Biochemist: What is the starting design, and how does it sit on its target, an IrrE N-terminal-like domain-containing protein from Lactococcus?

The target sequence is: MIRQITKQLNALGIEIKYAPLDNNGFFGIYQDTPIIIINSQLDTLATAITLLHESYHFLNGDDTKIVSNYRQNSRIEYEANRFMIHHILRFLDEIYDFTPLTNYNQIRTSLSLPSSLDHLVYHELYKLIQTKFGISDDTNNELYIQEHATYVTTRLEQSPVNQQSFTYLSIIG

The starting minibinder, 66 residues long, is: MELSPKLEKYLNQALDYVIKSIEGGGIKSEEEIQNRAREFLKEKGLSDEEIKKVMEEFRRTFRPSN

Here is the predicted structure of the unmutated complex.
């Protein structure tokens, strides 16, 4: 997981450094090169989460000196978290084999993610389960009529993250 | 926000200095990072107004992870 993510980011010209820090890491520009600095004290899962989150900023172009709207950071951070959760769930599904009965809150807690991200974990898990089991919003689909499937009838439209960004990281998966 | 070429040069120098200090284990927190960058700019002779402008871009260019 970490080696695959690191290899892809290095191929994109992104440098990754490790050092002891008080937070998870930093991203920025160093000698005109995009850089991510990861807290060397993080475990493997937290390292992967942080790398995936920070990689979105480079894929979205947030590392440019022309990013002028500082006040929009919360929207950018929301998209970075969506990107990270999308990919981390697919890595974990290979290990835990998620089902329609999988509890999204247990996943969020196991990832040590804040409760403010419950909605994103729910949505990204729902999208993964729909694709994996062929579940549609059509009430005539008899494959998976379960308690958790009813939560998704609210019909929140899902906009995909930038398709180019998914293409680059889909190689990891 | 675009910086003048002069201030952009100092921003890059401050980033280089701070990243090297982090790698050397001398600073660990966001507060220490910003203070070290500010002191570097002061030692380079920038005015208080110039330092304020550079530090605004420093915070945008070099962001802590959540």
């Amino acid at each position: 997981m970490i080696r695959q993510i690191t290899k892809q980011l290095n191929a994109l010209g992104i440098e990754i450094k490790y050092a002891p820090l008080d937070n998870n890491g930093f991203f920025g520009i160093y000698q005109d090169t995009p850089i991510i600095i990861i807290n060397s004290q993080l475990d493997t899962l937290a390292t992967a989460i942080t790398l995936l989150h920070e990689s979105y900023h480079f894929l979205n172009g947030d590392d440019t000196k022309i990013v002028s709207n500082y006040r929009q950071n919360s929207r950018i951070e929301y998209e970075a978290n969506r990107f990270m959760i999308h990919h981390i769930l697919r890595f974990l599904d290979e290990i835990y084999d998620f089902t329609p009965l999988t509890n999204y809150n247990q996943i969020r807690t196991s990832l040590s993610l804040p409760s403010s991200l419950d909605h994103l974990v729910y949505h990204e898990l729902y999208k993964l389960i729909q694709t994996k089991f062929g579940i549609s919003d059509d009430t005539n689909n008899e494959l998976y009529i379960q308690e958790h499937a009813t939560y998704v009838t609210t019909r929140l439209e899902q906009s995909p993250v930038n398709q180019q960004s998914f293409t680059y990281l889909s190689i990891i998966g | 926000m675009e910086l003048s070429p002069k201030l952009e040069k100092y921003l890059n120098q401050a980033l280089d200095y701070v990243i090297k200090s982090i790698e050397g284990g001398g600073i660990k927190s966001e507060e220490e990072i910003q203070n070290r960058a500010r002191e570097f700019l002061k030692e380079k002779g920038l005015s208080d107004e110039e330092i304020k402008k550079v530090m605004e871009e420093f915070r945008r260019t070099f962001r802590p992870s959540n």

Structural biologist: Every structure and every verdict on binding here is computed, not measured. On the binder's first helix, Asp16 hydrogen-bonds to target Tyr30, Ile19 and Ile22 rest against target Ile37, and Glu23 forms a salt bridge with target Lys17. The binder's Lys28 meets the target loop from Pro20 to Asp22. Near the binder's C terminus, Phe62 touches target Phe26 and Ile37, and a short strand, Arg63 to Ser65, pairs with the target strand at Gly25 and Phe27. This design is our first baseline.

Biochemist: What happens with K28N and T61Y together?

Structural biologist: That mutant is predicted to bind worse. In the baseline, binder Lys28 lies against target Pro20 and Leu21, while Thr61, on the binder's third helix, touches target Ile29. The mutant cannot be placed reliably, so its contacts are unknown, and neither substitution can be singled out.

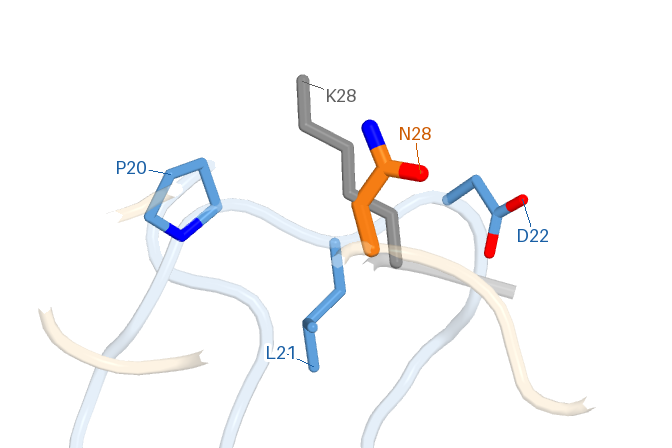
K28N beside target Pro20, Leu21 and Asp22, with the old side chain gray, the new one orange and target residues blue. Throughout, dashed lines are the polar contacts of just the one model drawn; only those that persist from model to model count as bonds in the text.

Biochemist: And K28M alone?

Structural biologist: It underperforms in silico, again without a dependable binding geometry. Methionine could in principle keep the main-chain hydrogen bond to target Asp22, so the lysine side chain itself seems to matter, perhaps because its positive charge suits a loop carrying an acid.

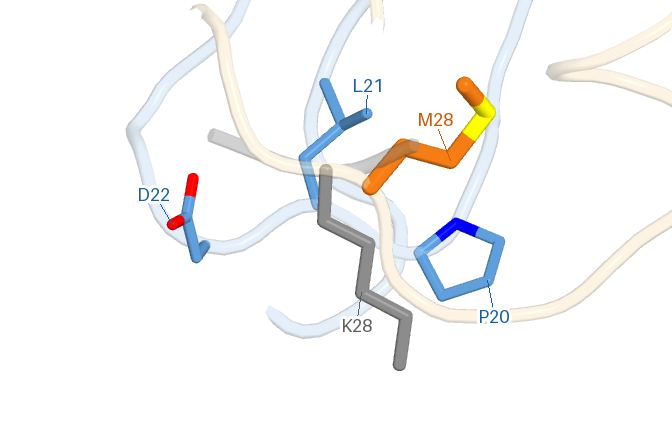
K28M beside target Pro20, Leu21 and Asp22.

Biochemist: How about K20W with E23A, on the first helix?

Structural biologist: Predicted affinity decreases sharply. Binder Lys20 only grazes target Tyr30, whereas binder Glu23 pairs its charge with target Lys17, which alanine cannot do. Losing that salt bridge is a plausible cause, but the mutant's placement is uncertain and the bulky tryptophan may contribute.

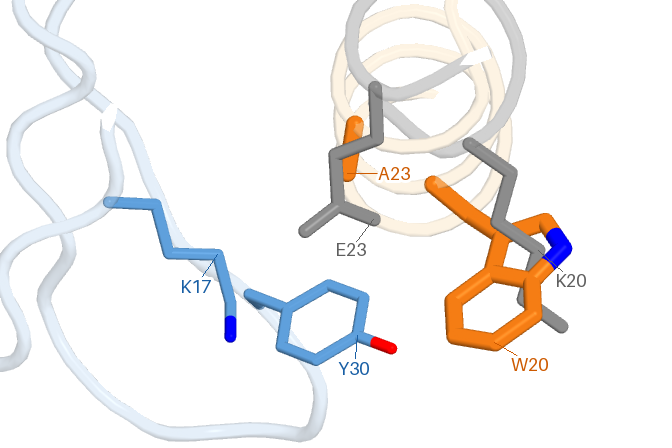
E23A and K20W with target Lys17 and Tyr30.

Biochemist: What does F62W do?

Structural biologist: It outperforms the baseline in silico by a wide margin and replaces it. In the loop before the binder's strand, phenylalanine touches target Phe26 and Ile37. Tryptophan spreads along target Phe26, Phe27, Gly28 and Ile29, reaches Ile35, and hydrogen-bonds to the Ile29 backbone. Its larger ring and NH donor probably suit a surface that mixes hydrophobic side chains with exposed main chain. Elsewhere, binder Pro64 gains contact with target Asn23, while binder Ile19 leaves target Ile37.

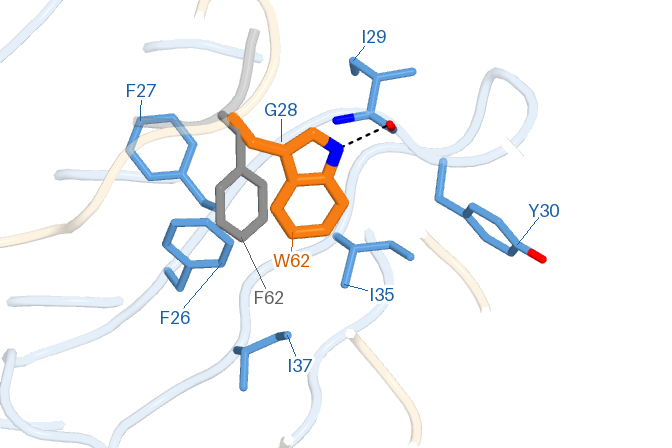
F62W with target Phe26 through Tyr30, Ile35 and Ile37.

Biochemist: With Trp62 in place, what about T61A and S65L?

Structural biologist: The pair is predicted to be damaging. Binder Ala61 keeps threonine's main-chain bond to target Ile29. Binder Leu65 adds contact with target Phe26, Phe27 and Thr50, but lacks the hydroxyl that serine offers target Glu54. Binder Trp62 also loses its hydrogen bond. The extra packing may not repay those polar losses, though the substitutions are not separated here.

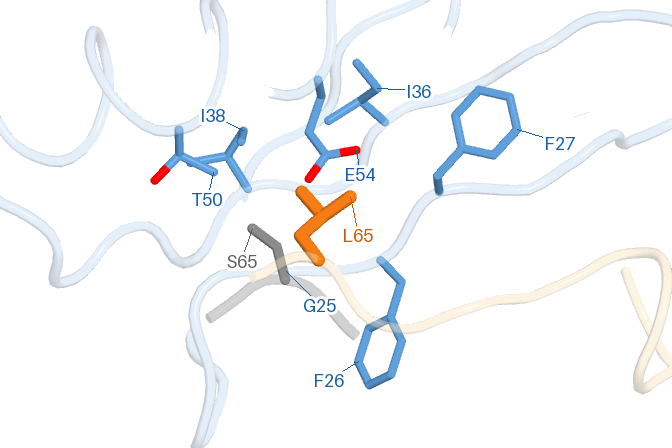
S65L among target Gly25, Phe26, Phe27, Thr50 and Glu54.

Biochemist: How does D16L fare alongside W62F?

Structural biologist: That mutant is predicted to bind far worse. Binder Leu16 stays against target Tyr30 without aspartate's hydrogen bond. Binder Phe62 returns to target Phe26 and Ile37, giving up the broader coverage and the bond to Ile29. Given the effect of F62W alone, the reversal is the likelier cause.

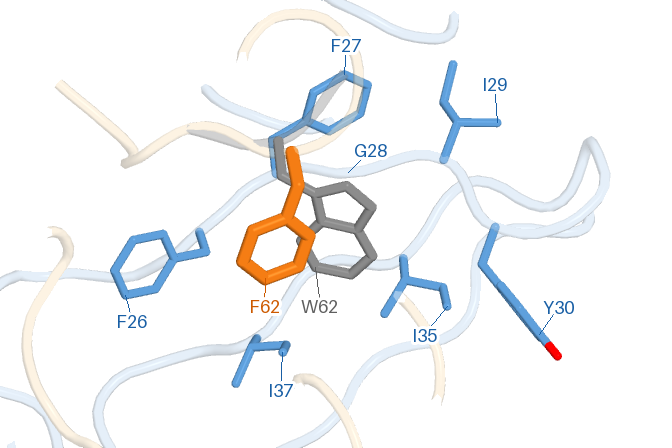
W62F with target Phe26 through Tyr30, Ile35 and Ile37.

Biochemist: What about E23M by itself?

Structural biologist: Predicted affinity decreases. Methionine still lies against target Lys17 and also reaches Ala19, but the salt bridge disappears, as do some packing contacts from binder Ile19, Arg63 and Pro64. This suggests that hydrophobic contact is a poor replacement for the charge pair.

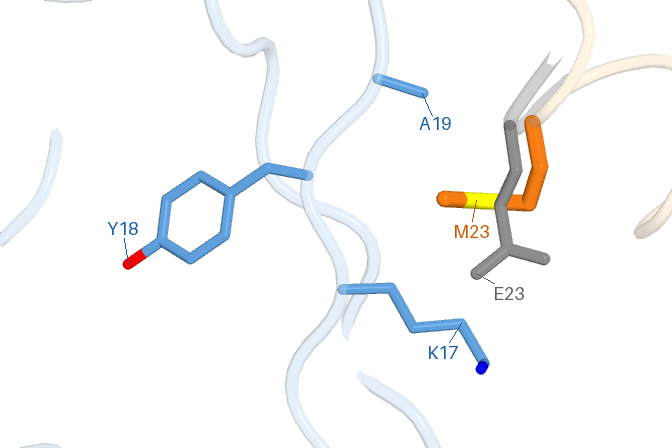
E23M beside target Lys17, Tyr18 and Ala19.

Biochemist: And D16G with I22W?

Structural biologist: It underperforms badly in silico, and no trustworthy bound arrangement emerges. Glycine removes the side chain that meets target Tyr30 and tends to loosen helices. Tryptophan may be too large where binder Ile22 meets target Ile37. Either could be responsible.

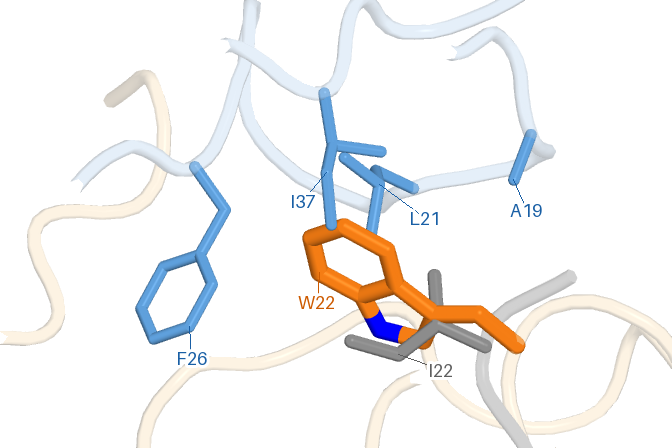
I22W, with the mutant laid onto the baseline's pose, near target Ala19, Leu21, Phe26 and Ile37.

Biochemist: What comes of L15I with D16L?

Structural biologist: This pair is predicted to be advantageous, and both substitutions join Trp62 in the baseline. Both first-helix positions touch target Tyr30 before and after, although the aspartate's hydrogen bond goes. Binder Ile22 gains contact with target Leu21, while binder Glu23 loses its packing against target Lys17. Nonpolar cover may suit the tyrosine ring better than a charged partner, but the credit belongs to the pair.

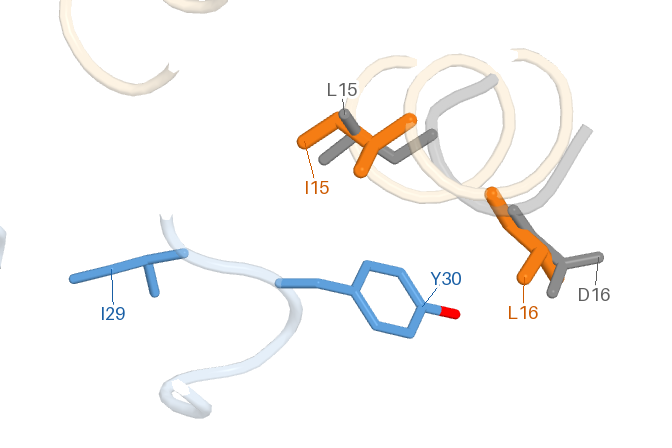
L15I and D16L beside target Ile29 and Tyr30.

Biochemist: How does S65Y compare with that baseline?

Structural biologist: It is predicted to bind much worse. The small serine on the binder's strand fits against target Asn24, Gly25 and Phe27 and hydrogen-bonds to Glu54. Tyrosine carries its hydroxyl much farther out, on a ring that probably crowds the site, though the mutant has no reliable pose to confirm this.

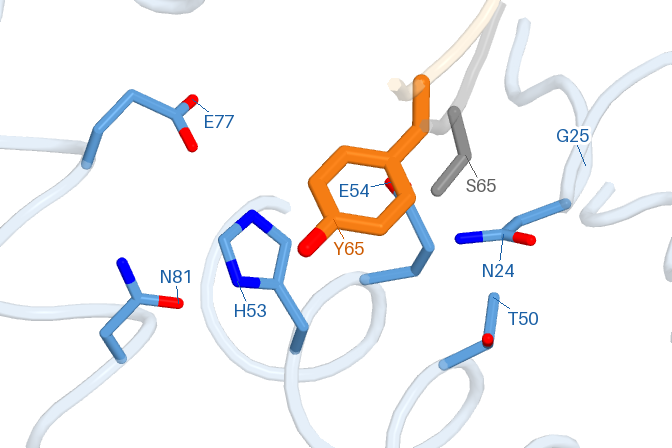
S65Y among target Asn24, Gly25, Thr50, His53 and Glu54.

Biochemist: What about T61A on its own?

Structural biologist: Predicted affinity decreases steeply. Binder Thr61 now only brushes target Phe27 to Ile29 and Ile66, and alanine makes a main-chain bond to target Ile29, so local contacts do not explain the drop. The effect may be indirect: binder Asn12, Ile22 and Phe58 lose contact with target Tyr30, Leu21 and Phe26, respectively.

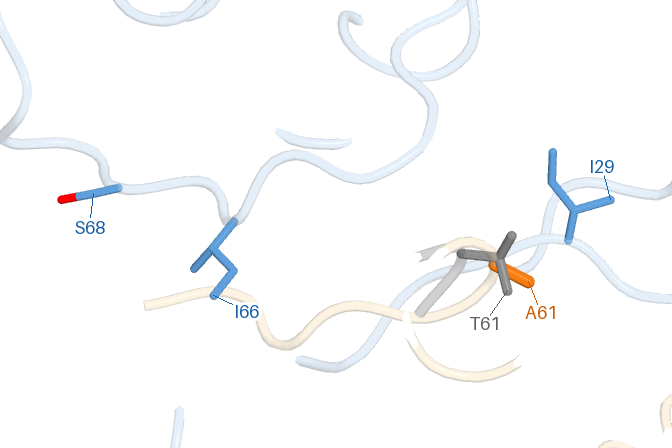
T61A near target Ile29, Ile66 and Ser68.

Biochemist: And I22F?

Structural biologist: It is predicted to be very damaging, and the binder's position becomes uncertain. Binder Ile22 nestles against target Leu21 and Ile37. A rigid aromatic ring may fit there less easily than the compact, branched side chain, at least in this baseline.

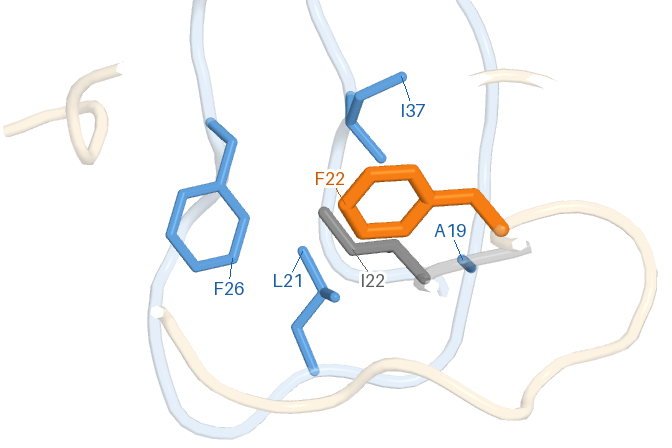
I22F near target Ala19, Leu21, Phe26 and Ile37.

Biochemist: What do R63E and P64N do in the binder's strand?

Structural biologist: Together they underperform heavily in silico. In the baseline, binder Arg63 pairs backbones with target Phe27 and leans on it, while binder Pro64 touches target Asn23 and Phe26. Reversing a charge and putting a polar group beside that aromatic surface might each disturb the pairing, but the modelled complex is too uncertain to tell.

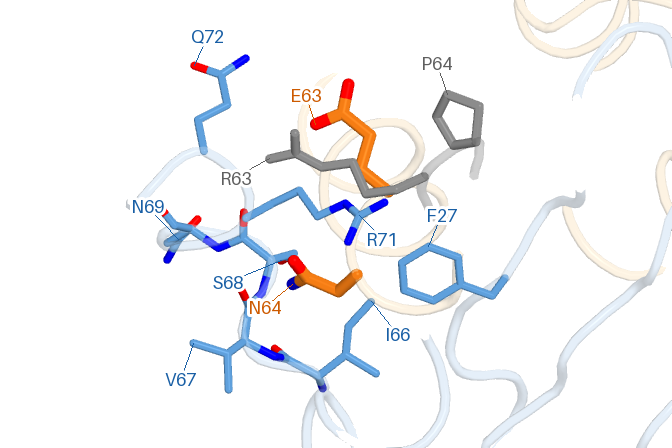
R63E and P64N, with the mutant laid onto the baseline's pose, near target Phe27, Ile66, Val67, Ser68 and Arg71.

Biochemist: How about K28R combined with W62F?

Structural biologist: That mutant is predicted to bind far worse. Binder Arg28 keeps lysine's loop contacts and adds a salt bridge to target Asp22. Binder Phe62, however, loses target Phe27, Ile29 and Ile35, along with the hydrogen bond. Removing tryptophan again seems the main cost, and arginine's own effect remains unknown.

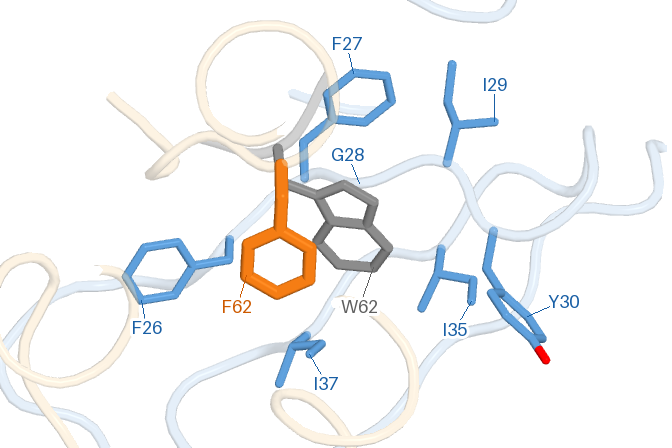
W62F beside target Phe26 through Tyr30, Ile35 and Ile37.

Biochemist: What happens with N12Q and P64L?

Structural biologist: Predicted affinity increases, and both are carried into the baseline. On the binder's first helix, Gln12 keeps asparagine's contacts with target Tyr30 and Gln31 and adds a hydrogen bond to the Gln31 backbone, plausibly through its longer reach. Binder Leu64 touches target Asn23 and Phe26 as proline does, and may sit more comfortably in a strand. Binder Ile19 and Glu23 regain packing against target Ile37 and Lys17, while binder Lys28 and Phe58 leave target Pro20 and Phe26. Neither substitution's share is isolated.

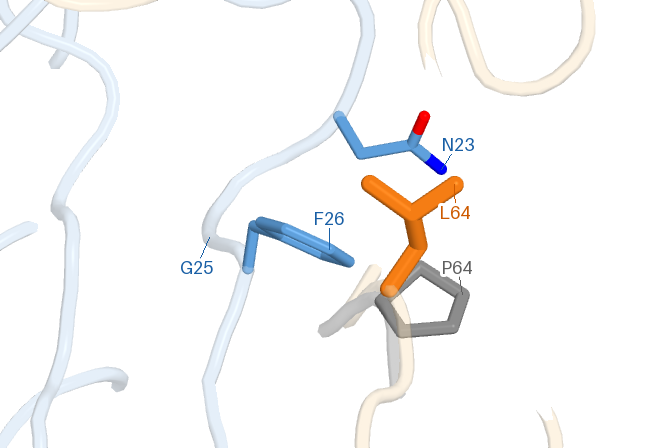
P64L beside target Asn23, Gly25 and Phe26.

Biochemist: And E23D with S29D?

Structural biologist: The combination is predicted to be severely damaging, with no well-defined placement. Aspartate keeps the charge of binder Glu23 but may be too short to reach target Lys17. Meanwhile, Ser29 in the binder's loop just skims target Asp22, so an acid there could be repelled. Both explanations remain open.

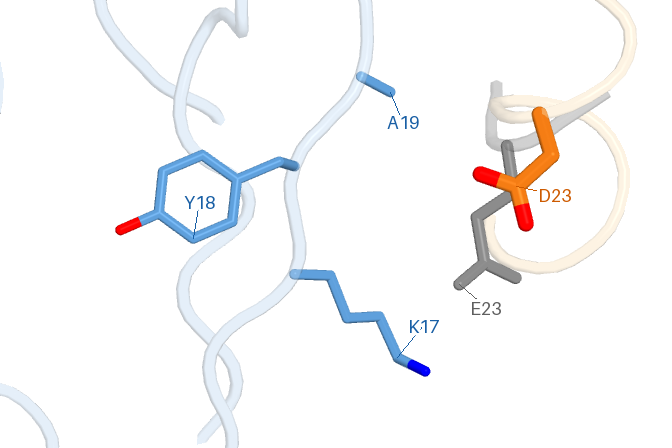
E23D, with the mutant laid onto the baseline's pose, near target Lys17, Tyr18 and Ala19.

Biochemist: What does E23P do?

Structural biologist: Predicted affinity decreases greatly, and the new contacts cannot be read with confidence. Proline cannot form the salt bridge to target Lys17 and, lacking a backbone NH, probably also distorts the binder's first helix.

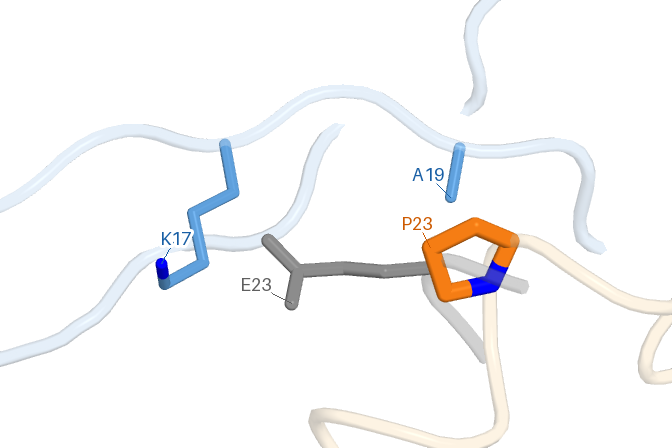
E23P, with the mutant laid onto the baseline's pose, near target Lys17 and Ala19.

Biochemist: How does I22F fare with S65A?

Structural biologist: It underperforms in silico. Binder Phe22 touches target Leu21, Phe26 and Ile37 just as isoleucine does, so the ring can be accommodated here. However, binder Ile19 shifts from target Ile37 to Tyr30, and binder Glu23 loses its salt bridge. Binder Ala65 keeps the main-chain bond to target Gly25 but loses the hydrogen bonds to Asn24 and Glu54. The cost could come from either site.

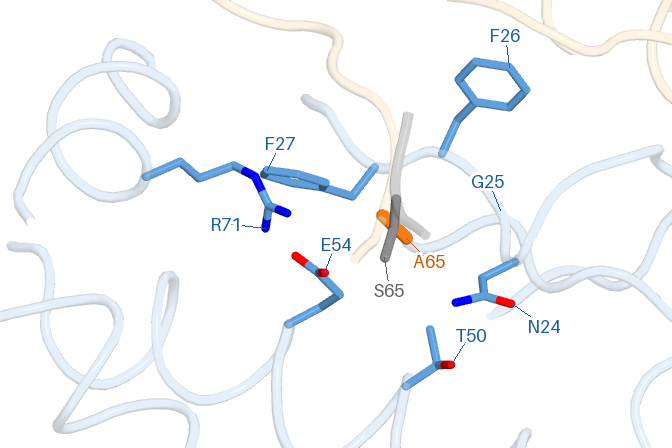
S65A among target Asn24, Gly25, Phe26, Phe27 and Glu54.

Biochemist: And E23Y?

Structural biologist: It is predicted to bind much worse, without a credible bound position. Tyrosine removes the negative charge facing target Lys17, as methionine does, and its rigid bulk may be a further burden.

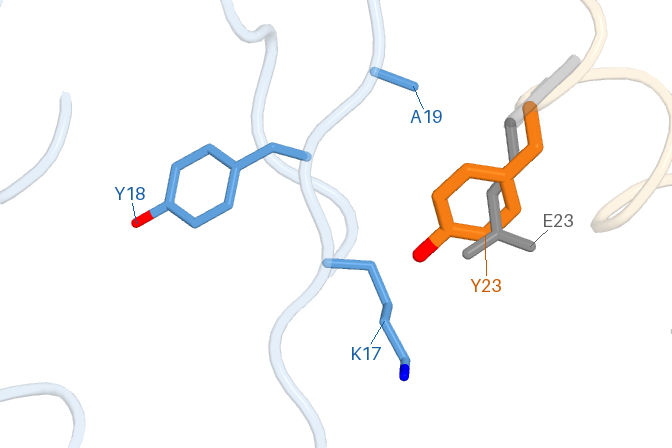
E23Y beside target Lys17, Tyr18 and Ala19.

Biochemist: Which design comes out best overall?

Structural biologist: The one carrying N12Q, L15I, D16L, F62W and P64L. It is predicted to bind far better than the start, and its interface is modelled with confidence.

Its sequence is: MELSPKLEKYLQQAILYVIKSIEGGGIKSEEEIQNRAREFLKEKGLSDEEIKKVMEEFRRTWRLSN

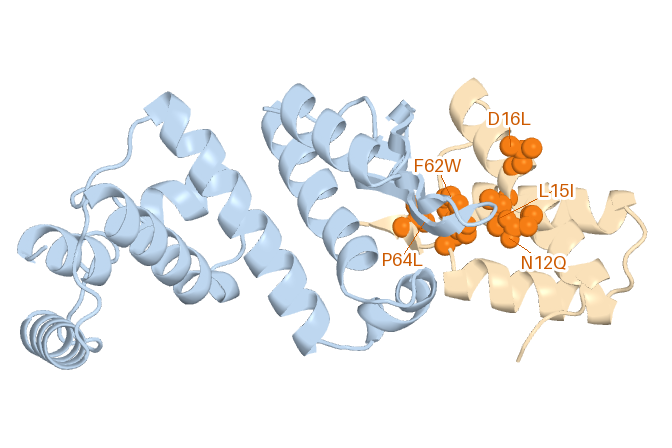
The whole final complex, with the target pale blue, the binder pale orange and side chains that differ from the start as orange spheres.

Biochemist: So what does this target want from a binder?

Structural biologist: The predictions favor covering the target strand from Asn24 to Tyr30 while hydrogen-bonding to its backbone. The clearest preference is tryptophan at binder position 62, which does both. Binder residues 63 to 65 pair with that strand, favoring a small hydroxyl-bearing serine at 65 for target Glu54 and accepting nonpolar proline or leucine at 64.

On the binder's first helix, they favor glutamate at 23 opposite target Lys17, and isoleucine at 22 against target Leu21, Phe26 and Ile37. Binder Gln12, Ile15 and Leu16 suit the surface around target Tyr30, although that evidence comes from paired substitutions.

They argue against removing the charge at binder position 23, putting aromatic rings at 22, adding bulk at 65, or returning to phenylalanine at 62. They also favor keeping binder Lys28 and Thr61. The threonine is a useful caution: a residue with little direct contact can still matter greatly to predicted affinity.